Mutating a nanobody against a bacterial glutaredoxin

The surface covered by this nanobody lay around the cysteine motif of a glutaredoxin from Gammaproteobacteria. It was made of several neighbouring loops and their flanking helices, with hydrophobic side chains, charged groups and exposed backbone close together.

Target sequence: MARKIKIYSTASCPRCDKSKQLLTKWGISYHEVRVDQSQKGLKEMMKRTNNARSVPQIFLGDDHIGGLDELTEAHMDGDLDGIS

Starting nanobody (VHH): EVQLVESGGGVVQPGGSLRLSCAASGFSIRNAILYWYRQAAGIERELIASISTGGTTGYVDSVKGRFTISRDNSENTMYLQMNSLRAEDTGLYYCTALEIVVDPNGNTYLFIYWGQGTLVTVSS

The predicted pose of the binder on its target:
Amino acid sequence: MARKIKIYSTASCPRCDKSKQLLTKWGISYHEVRVDQSQKGLKEMMKRTNNARSVPQIFLGDDHIGGLDELTEAHMDGDLDGIS
Amino acid sequence: EVQLVESGGGVVQPGGSLRLSCAASGFSIRNAILYWYRQAAGIERELIASISTGGTTGYVDSVKGRFTISRDNSENTMYLQMNSLRAEDTGLYYCTALEIVVDPNGNTYLFIYWGQGTLVTVSS
Repeated sequence: MARKIKIYSTASCPRCDKSKQLLTKWGISYHEVRVDQSQKGLKEMMKRTNNARSVPQIFLGDDHIGGLDELTEAHMDGDLDGIS
Repeated sequence: EVQLVESGGGVVQPGGSLRLSCAASGFSIRNAILYWYRQAAGIERELIASISTGGTTGYVDSVKGRFTISRDNSENTMYLQMNSLRAEDTGLYYCTALEIVVDPNGNTYLFIYWGQGTLVTVSS
């Protein structure tokens, strides 16, 4: 089963915007959870990240990639190969 | 020191109205998403209304058409107008702010603030 990218984000978040732009540029689909529009989404992010208080937070399946820098590194390292 | 202070709760008859206020200090609500929660006895708090920084509102179905959330950024205060009150609206009403702060490097941080609540009782 192909693993999916999930990004936790808010409006007015430059690094969220760049992360989404890069994923689109690379042809990688993602599911966005706007934690500023969903308390369920905010609780989910905090639980999965051990109470992180920043966005973006990016996951590949159950694996926590991190934010923009870590996403960029994962792409450069080939860790995102084979996902769509 | 950040504070959110609710006021305007009280006892009201079914079909009546109340207006709750939430005064913020220690931060500007301009960059915060604001929420009202309510908590009935023995139940988890539930989100009932939200208003974005740009004024876009959201409501749970049980309050749509009866409750109106609003914000006044110049007075650093948000409101909940509650009309057509019912017995099931009884509970402790909390305001909440999600402040979004972007640092000079573009890192985006979330701060969550809660008020202490104001009691609304709807009884005949």

None of these binders was made or assayed, so every structure and binding effect described here is a prediction. Residues are numbered sequentially along each chain, without an antibody numbering scheme.

In the starting model, CDR3 supplied most of the interface. Its I100 and V102 rested on target T10 and P14, respectively, while N105 and N107 hydrogen-bonded to target R15. Binder T108 and L110 paired their backbones with those of target V55 and R53, binder Y109 lay against target S54, and binder I112 reached target M46. Binder I33 and L98 both met target D36, and framework Y37 hydrogen-bonded to target Q39. Each design was built on the best sequence so far, the current lead, and compared with it.

1. The first design examined V102->F/Y109->E, and predicted binding was greatly diminished. Binder V102 had rested on target P14 and binder Y109 on target S54, but the mutant could not be placed reliably, leaving no new contacts to read. The phenyl ring may have been too bulky beside the proline, or glutamate a poor substitute for an aromatic surface. The starting sequence remained the current lead.

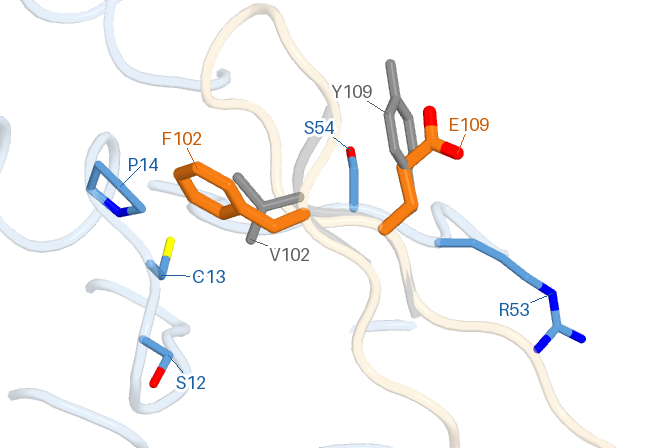
Binder mutations V102->F/Y109->E near target P14 and S54, with old side chains in gray, new ones in orange and target residues in blue. Each close-up shows one of several predicted models, with close polar atoms joined by dashes; the text follows the consensus of the predictions, so the two can differ.

2. With Y35->R/L98->I engineered in, the target was predicted to find the nanobody a far looser partner. Binder Y35, in CDR1, had only grazed target V35, D36 and Q39, while binder L98 leaned on D36. An arginine near an aspartate might have formed a salt bridge, but no dependable binding geometry emerged, and both mutations were dropped.

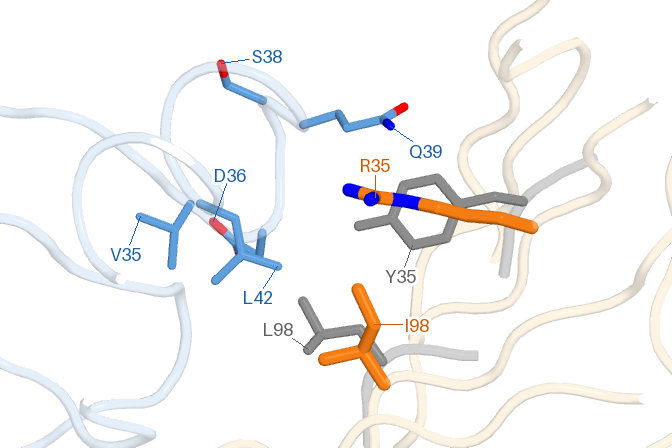
Binder mutations Y35->R/L98->I with target V35, D36, Q39 and L42.

3. According to the prediction, S52->T/V102->T made the binder better at holding the target. Threonine is about the size of valine, and binder T102 kept the contact with target P14 while adding a hydrogen bond to the backbone of target S12. In CDR2, T52 brushed target D36, where serine had made no lasting contact. The new hydrogen bond was a plausible explanation, although neither mutation was tried alone. Both entered the current lead.

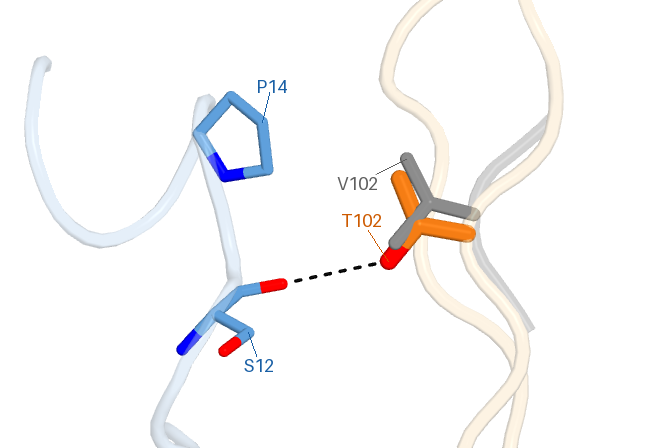
Binder mutation V102->T beside target S12 and P14.

4. The modelled interaction of the I100->T/N105->D variant lost strength against the current lead. Binder I100 had sat firmly against target T10, which the smaller, more polar threonine scarcely reached. Binder D105 preserved the backbone hydrogen bond to target R15, but its new charge produced no salt bridge. The pair was not kept.

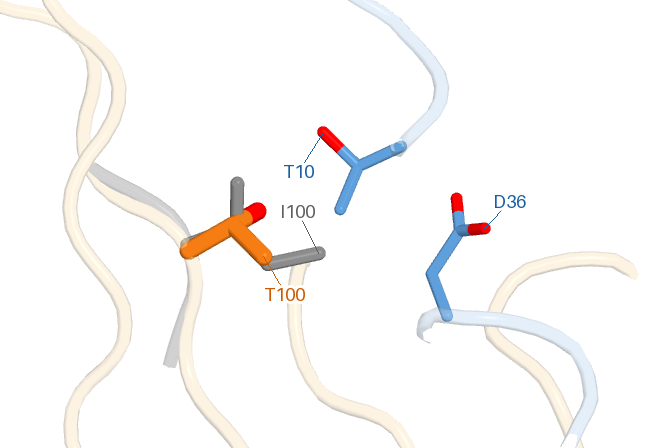
Binder mutation I100->T with target T10 and D36.

5. Next came I100->T/N105->E, which diminished predicted binding and was also left behind. This time binder T100 did stay against target T10, and binder E105 held the backbone bond to target R15, so the contacts offered no clear explanation. The shared threonine suggested a cost for removing hydrophobic surface, but both designs also put an acid at binder position 105.

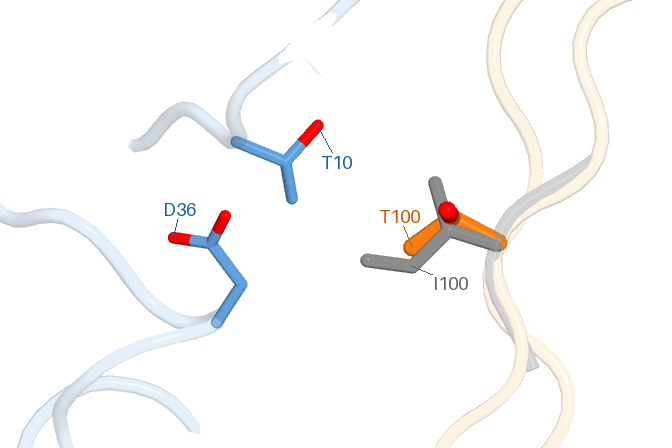
Binder mutation I100->T in this design, alongside target T10 and D36.

6. Once T108->I/L110->E was introduced, the nanobody became a much looser partner in the prediction, and it sat differently on the target. Binder T108 had contacted target C13 and V55 and paired with the V55 backbone. I108 paired instead with target R53, the former backbone partner of binder L110, while E110 made a salt bridge to that arginine. The ion pair apparently could not compensate for the shifted register, and the current lead stood.

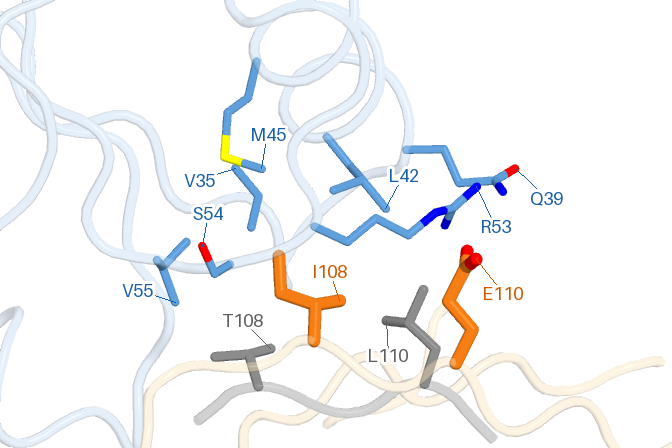
Binder mutations T108->I/L110->E near target R53, S54 and V55, with the old binder superimposed on the new pose.

7. The prediction for T108->S/Y109->G was a binder far worse at holding the target. The original pair had covered target C13, V55 and S54, whereas the mutant had no trustworthy placement and was discarded. Serine removed a methyl group and glycine an entire aromatic side chain, which probably cost packing and loosened the segment that paired with the target backbone.

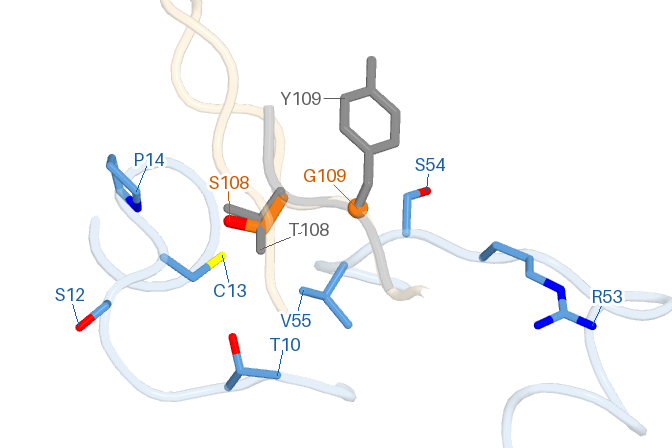
Binder mutations T108->S/Y109->G with target C13, S54 and V55.

8. With N105->E/T108->V, the computed interaction fell far below that of the current lead. Binder V108 reproduced threonine's contacts with target C13 and V55, backbone bond included, but binder E105 lost the hydrogen bond to target R15 and only skimmed it. Further along the loop, binder I100 left target T10, and binder T102 let go of target S12 and P14. Glutamate had accompanied a smaller loss in design 5, so the T108 hydroxyl may have helped organize the loop, though this was not isolated.

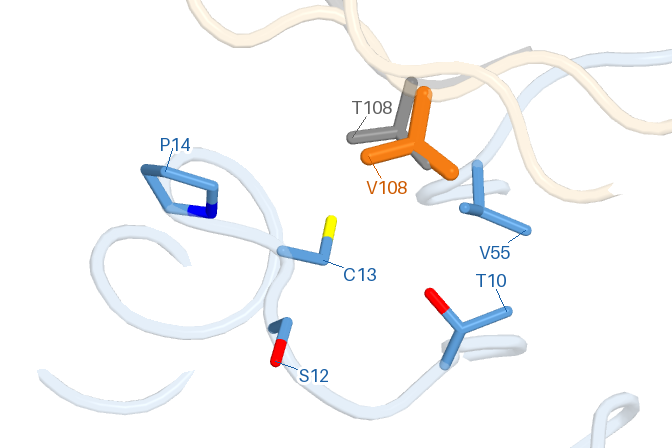
Binder mutation T108->V among target T10, S12, C13, P14 and V55.

9. When I33->K/T108->M was examined, predicted binding dropped sharply. Binder I33, in CDR1, had lain against target D36, and binder T108 against target C13 and V55. The mutant yielded no credible arrangement and was set aside. Either the long methionine fitted poorly where the backbones met, I suspect, or lysine lost useful packing despite the nearby acid.

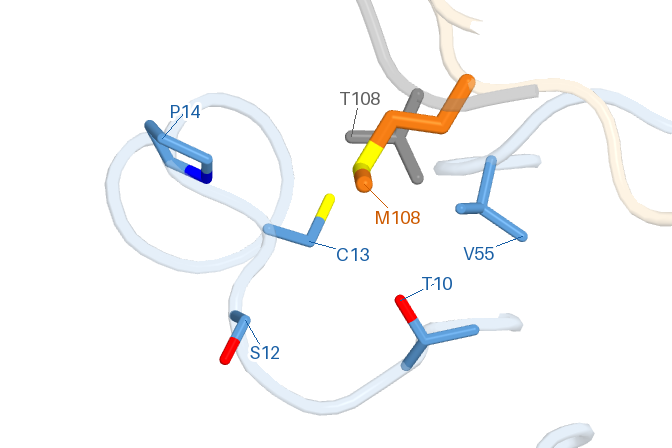
Binder mutation T108->M near target C13, P14 and V55.

10. With T53->P/E99->D built in, the target was expected to find the nanobody a tighter partner. Neither binder position, 53 in CDR2 or 99 in CDR3, touched the target consistently before or after, so the contacts did not explain the gain. Proline restricts the backbone and aspartate shortens an acidic side chain, and either could have influenced loop shape. Both were carried into the current lead.

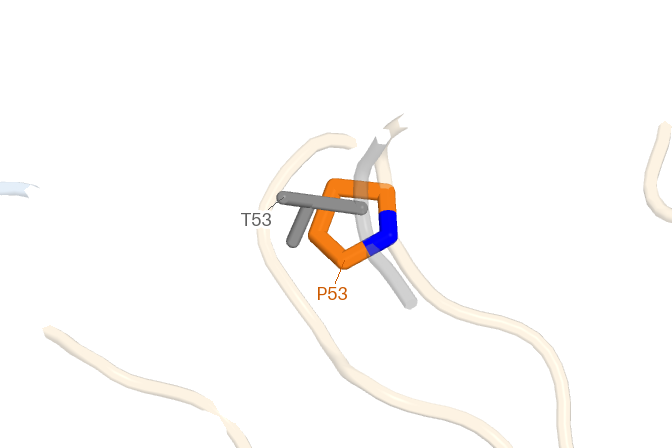
Binder mutation T53->P, with no target residue near enough to be drawn.

11. By the prediction, I33->V/I112->D left the binder worse at holding the target. Binder V33 still met target D36 as isoleucine had, but binder D112 gave up the contact with target M46. A short, charged side chain is a poor match for methionine, which made I112->D the likelier cause. The current lead was unchanged.

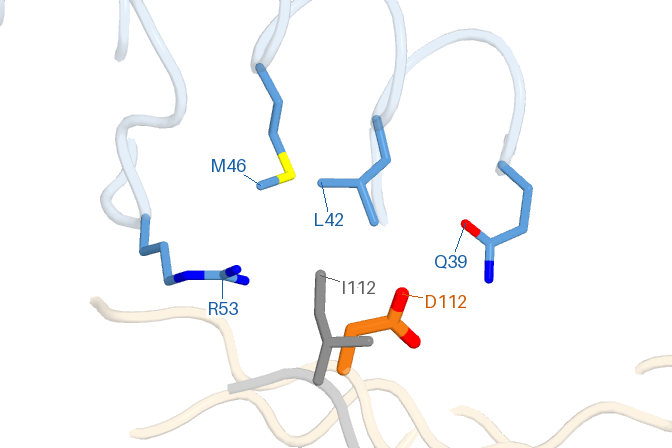
Binder mutation I112->D with target L42, M46 and R53.

12. The I33->H/Y35->T variant made a weaker modelled interaction than the current lead. Binder H33 stayed against target D36 and added a hydrogen bond to its backbone, and binder I100 gained contact with D36 too. In the current lead, binder Y35 both hydrogen-bonded to target Q39 and lay against it. T35 kept only the bond, and binder Y37 lost its own bond to Q39. The losses around the glutamine seemed to outweigh the gains at the aspartate.

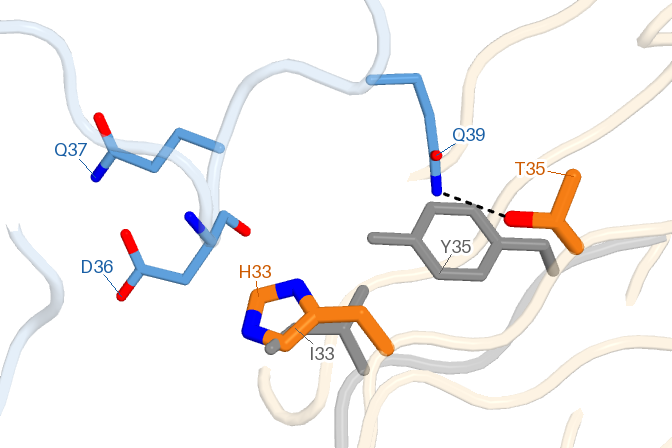
Binder mutations I33->H/Y35->T beside target D36, Q37 and Q39.

13. This design examined N105->K/L110->F, and computed binding was severely diminished. Both positions kept their backbone hydrogen bonds, to target R15 and R53 respectively. Binder L110 had nestled against target R53 and V55, whereas F110 left V55 and spread across target L42, M45, R53 and S54. Touching more residues need not mean fitting better, and lysine also brought a positive charge near target R15. Neither mutation was retained.

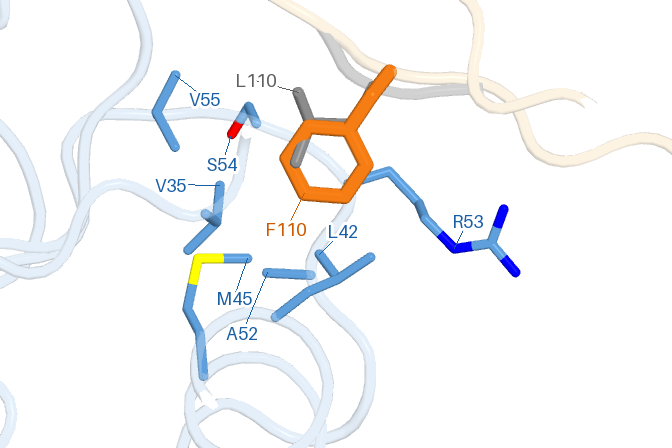
Binder mutation L110->F among target L42, M45, R53, S54 and V55.

14. Engineering in I100->L/N105->P gave the target a far looser predicted partner. Binder L100 still contacted target T10, and binder P105 still made the backbone bond to target R15, so the contacts left the loss unexplained. Proline may have strained the loop, or leucine's different branching may have fitted less well. The current lead stayed in place.

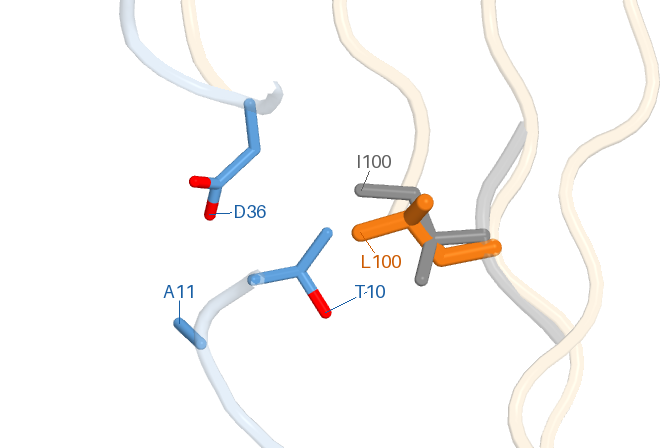
Binder mutation I100->L with target T10, A11 and D36.

15. According to the prediction, L98->I/N107->L weakened the binder's hold on the target. Binder L98 lay against target L42 in the current lead, and isoleucine did likewise. Binder L107 could lean on target R15 but could not replace asparagine's hydrogen bond to it. Meanwhile binder I112 gained contact with target R53, and binder L110 slipped off target V55. Losing a polar partner for R15 plausibly contributed, and the pair was dropped.

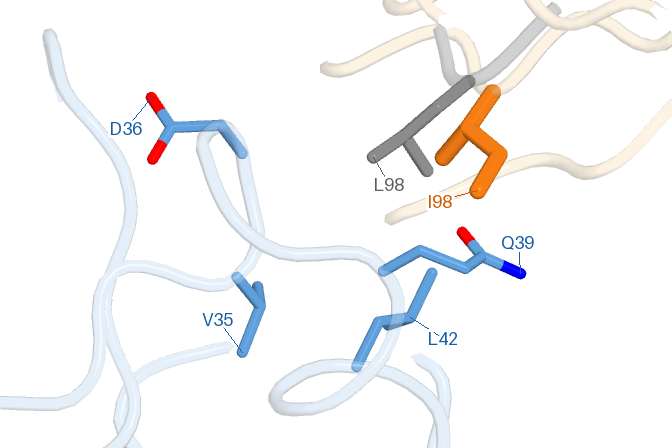
Binder mutation L98->I near target V35, D36, Q39 and L42.

16. For Y109->P/I112->T, the modelled interaction lost a great deal of strength against the current lead. Binder Y109 and I112 had covered target S54 and M46, and the mutant could not be positioned with any certainty. A proline between the two backbone-paired residues could well have distorted that stretch, while threonine offered the methionine less hydrophobic surface.

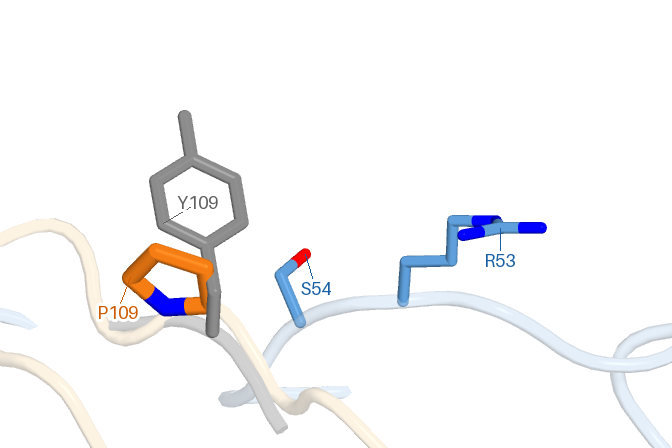
Binder mutation Y109->P beside target R53 and S54.

17. When I33->V/G106->D was examined, predicted binding was enhanced. Binder V33 preserved the contact with target D36. Binder G106 had made only glancing contact with target P14 and R15, whereas D106 settled against the proline and made a backbone hydrogen bond to the arginine. Its negative charge may also have suited that neighbourhood, though no salt bridge appeared. The new contacts pointed to G106->D without isolating it, and both mutations were kept.

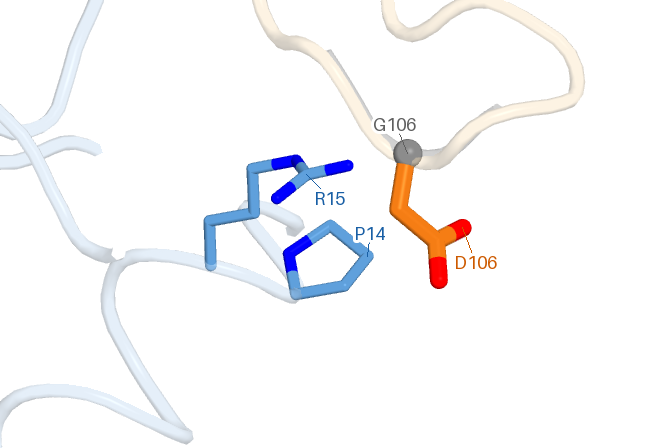
Binder mutation G106->D with target P14 and R15.

Design 17 was the best overall, carrying I33->V/S52->T/T53->P/E99->D/V102->T/G106->D. It was predicted to bind far better than the starting nanobody, and its interface was modelled with confidence.

Final sequence: EVQLVESGGGVVQPGGSLRLSCAASGFSIRNAVLYWYRQAAGIERELIASITPGGTTGYVDSVKGRFTISRDNSENTMYLQMNSLRAEDTGLYYCTALDIVTDPNDNTYLFIYWGQGTLVTVSS

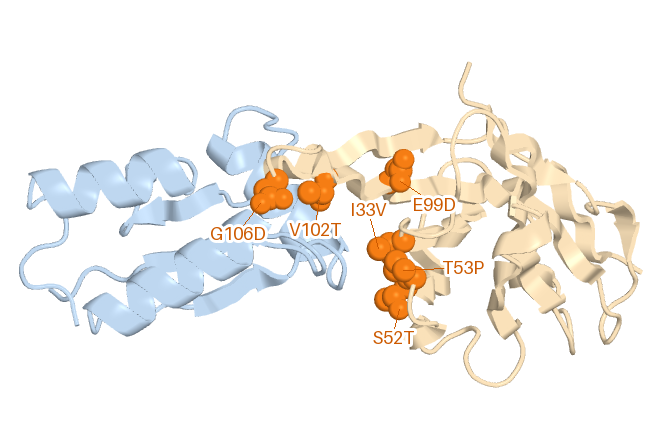
The whole final complex, with the target in pale blue, the binder in pale orange and side chains that differ from the start as orange spheres.

Taken together, the predictions favored an intact CDR3 segment running along target R53 to V55. That meant threonine at binder position 108, tyrosine at 109 and leucine at 110, with both backbone hydrogen bonds in register. Around it, they favored aliphatic side chains, with binder L98 on target L42, I100 on target T10 and I112 on target M46. Valine or isoleucine at binder position 33 served against target D36, and binder Y35 and Y37 held target Q39.

Near target S12, P14 and R15, the predictions favored small polar or acidic binder residues: T102, N105, D106 and N107. The preferred sequence also included binder T52, P53 and D99, which had no clear role in direct contact. Because mutations came in pairs, these individual preferences remain inferences. On that evidence, the predictions argued against altering binder positions 108 to 110, replacing N105, putting proline into the contacting part of CDR3, or trading hydrophobic packing for polar or charged groups, even where an opposite charge lay nearby on the target.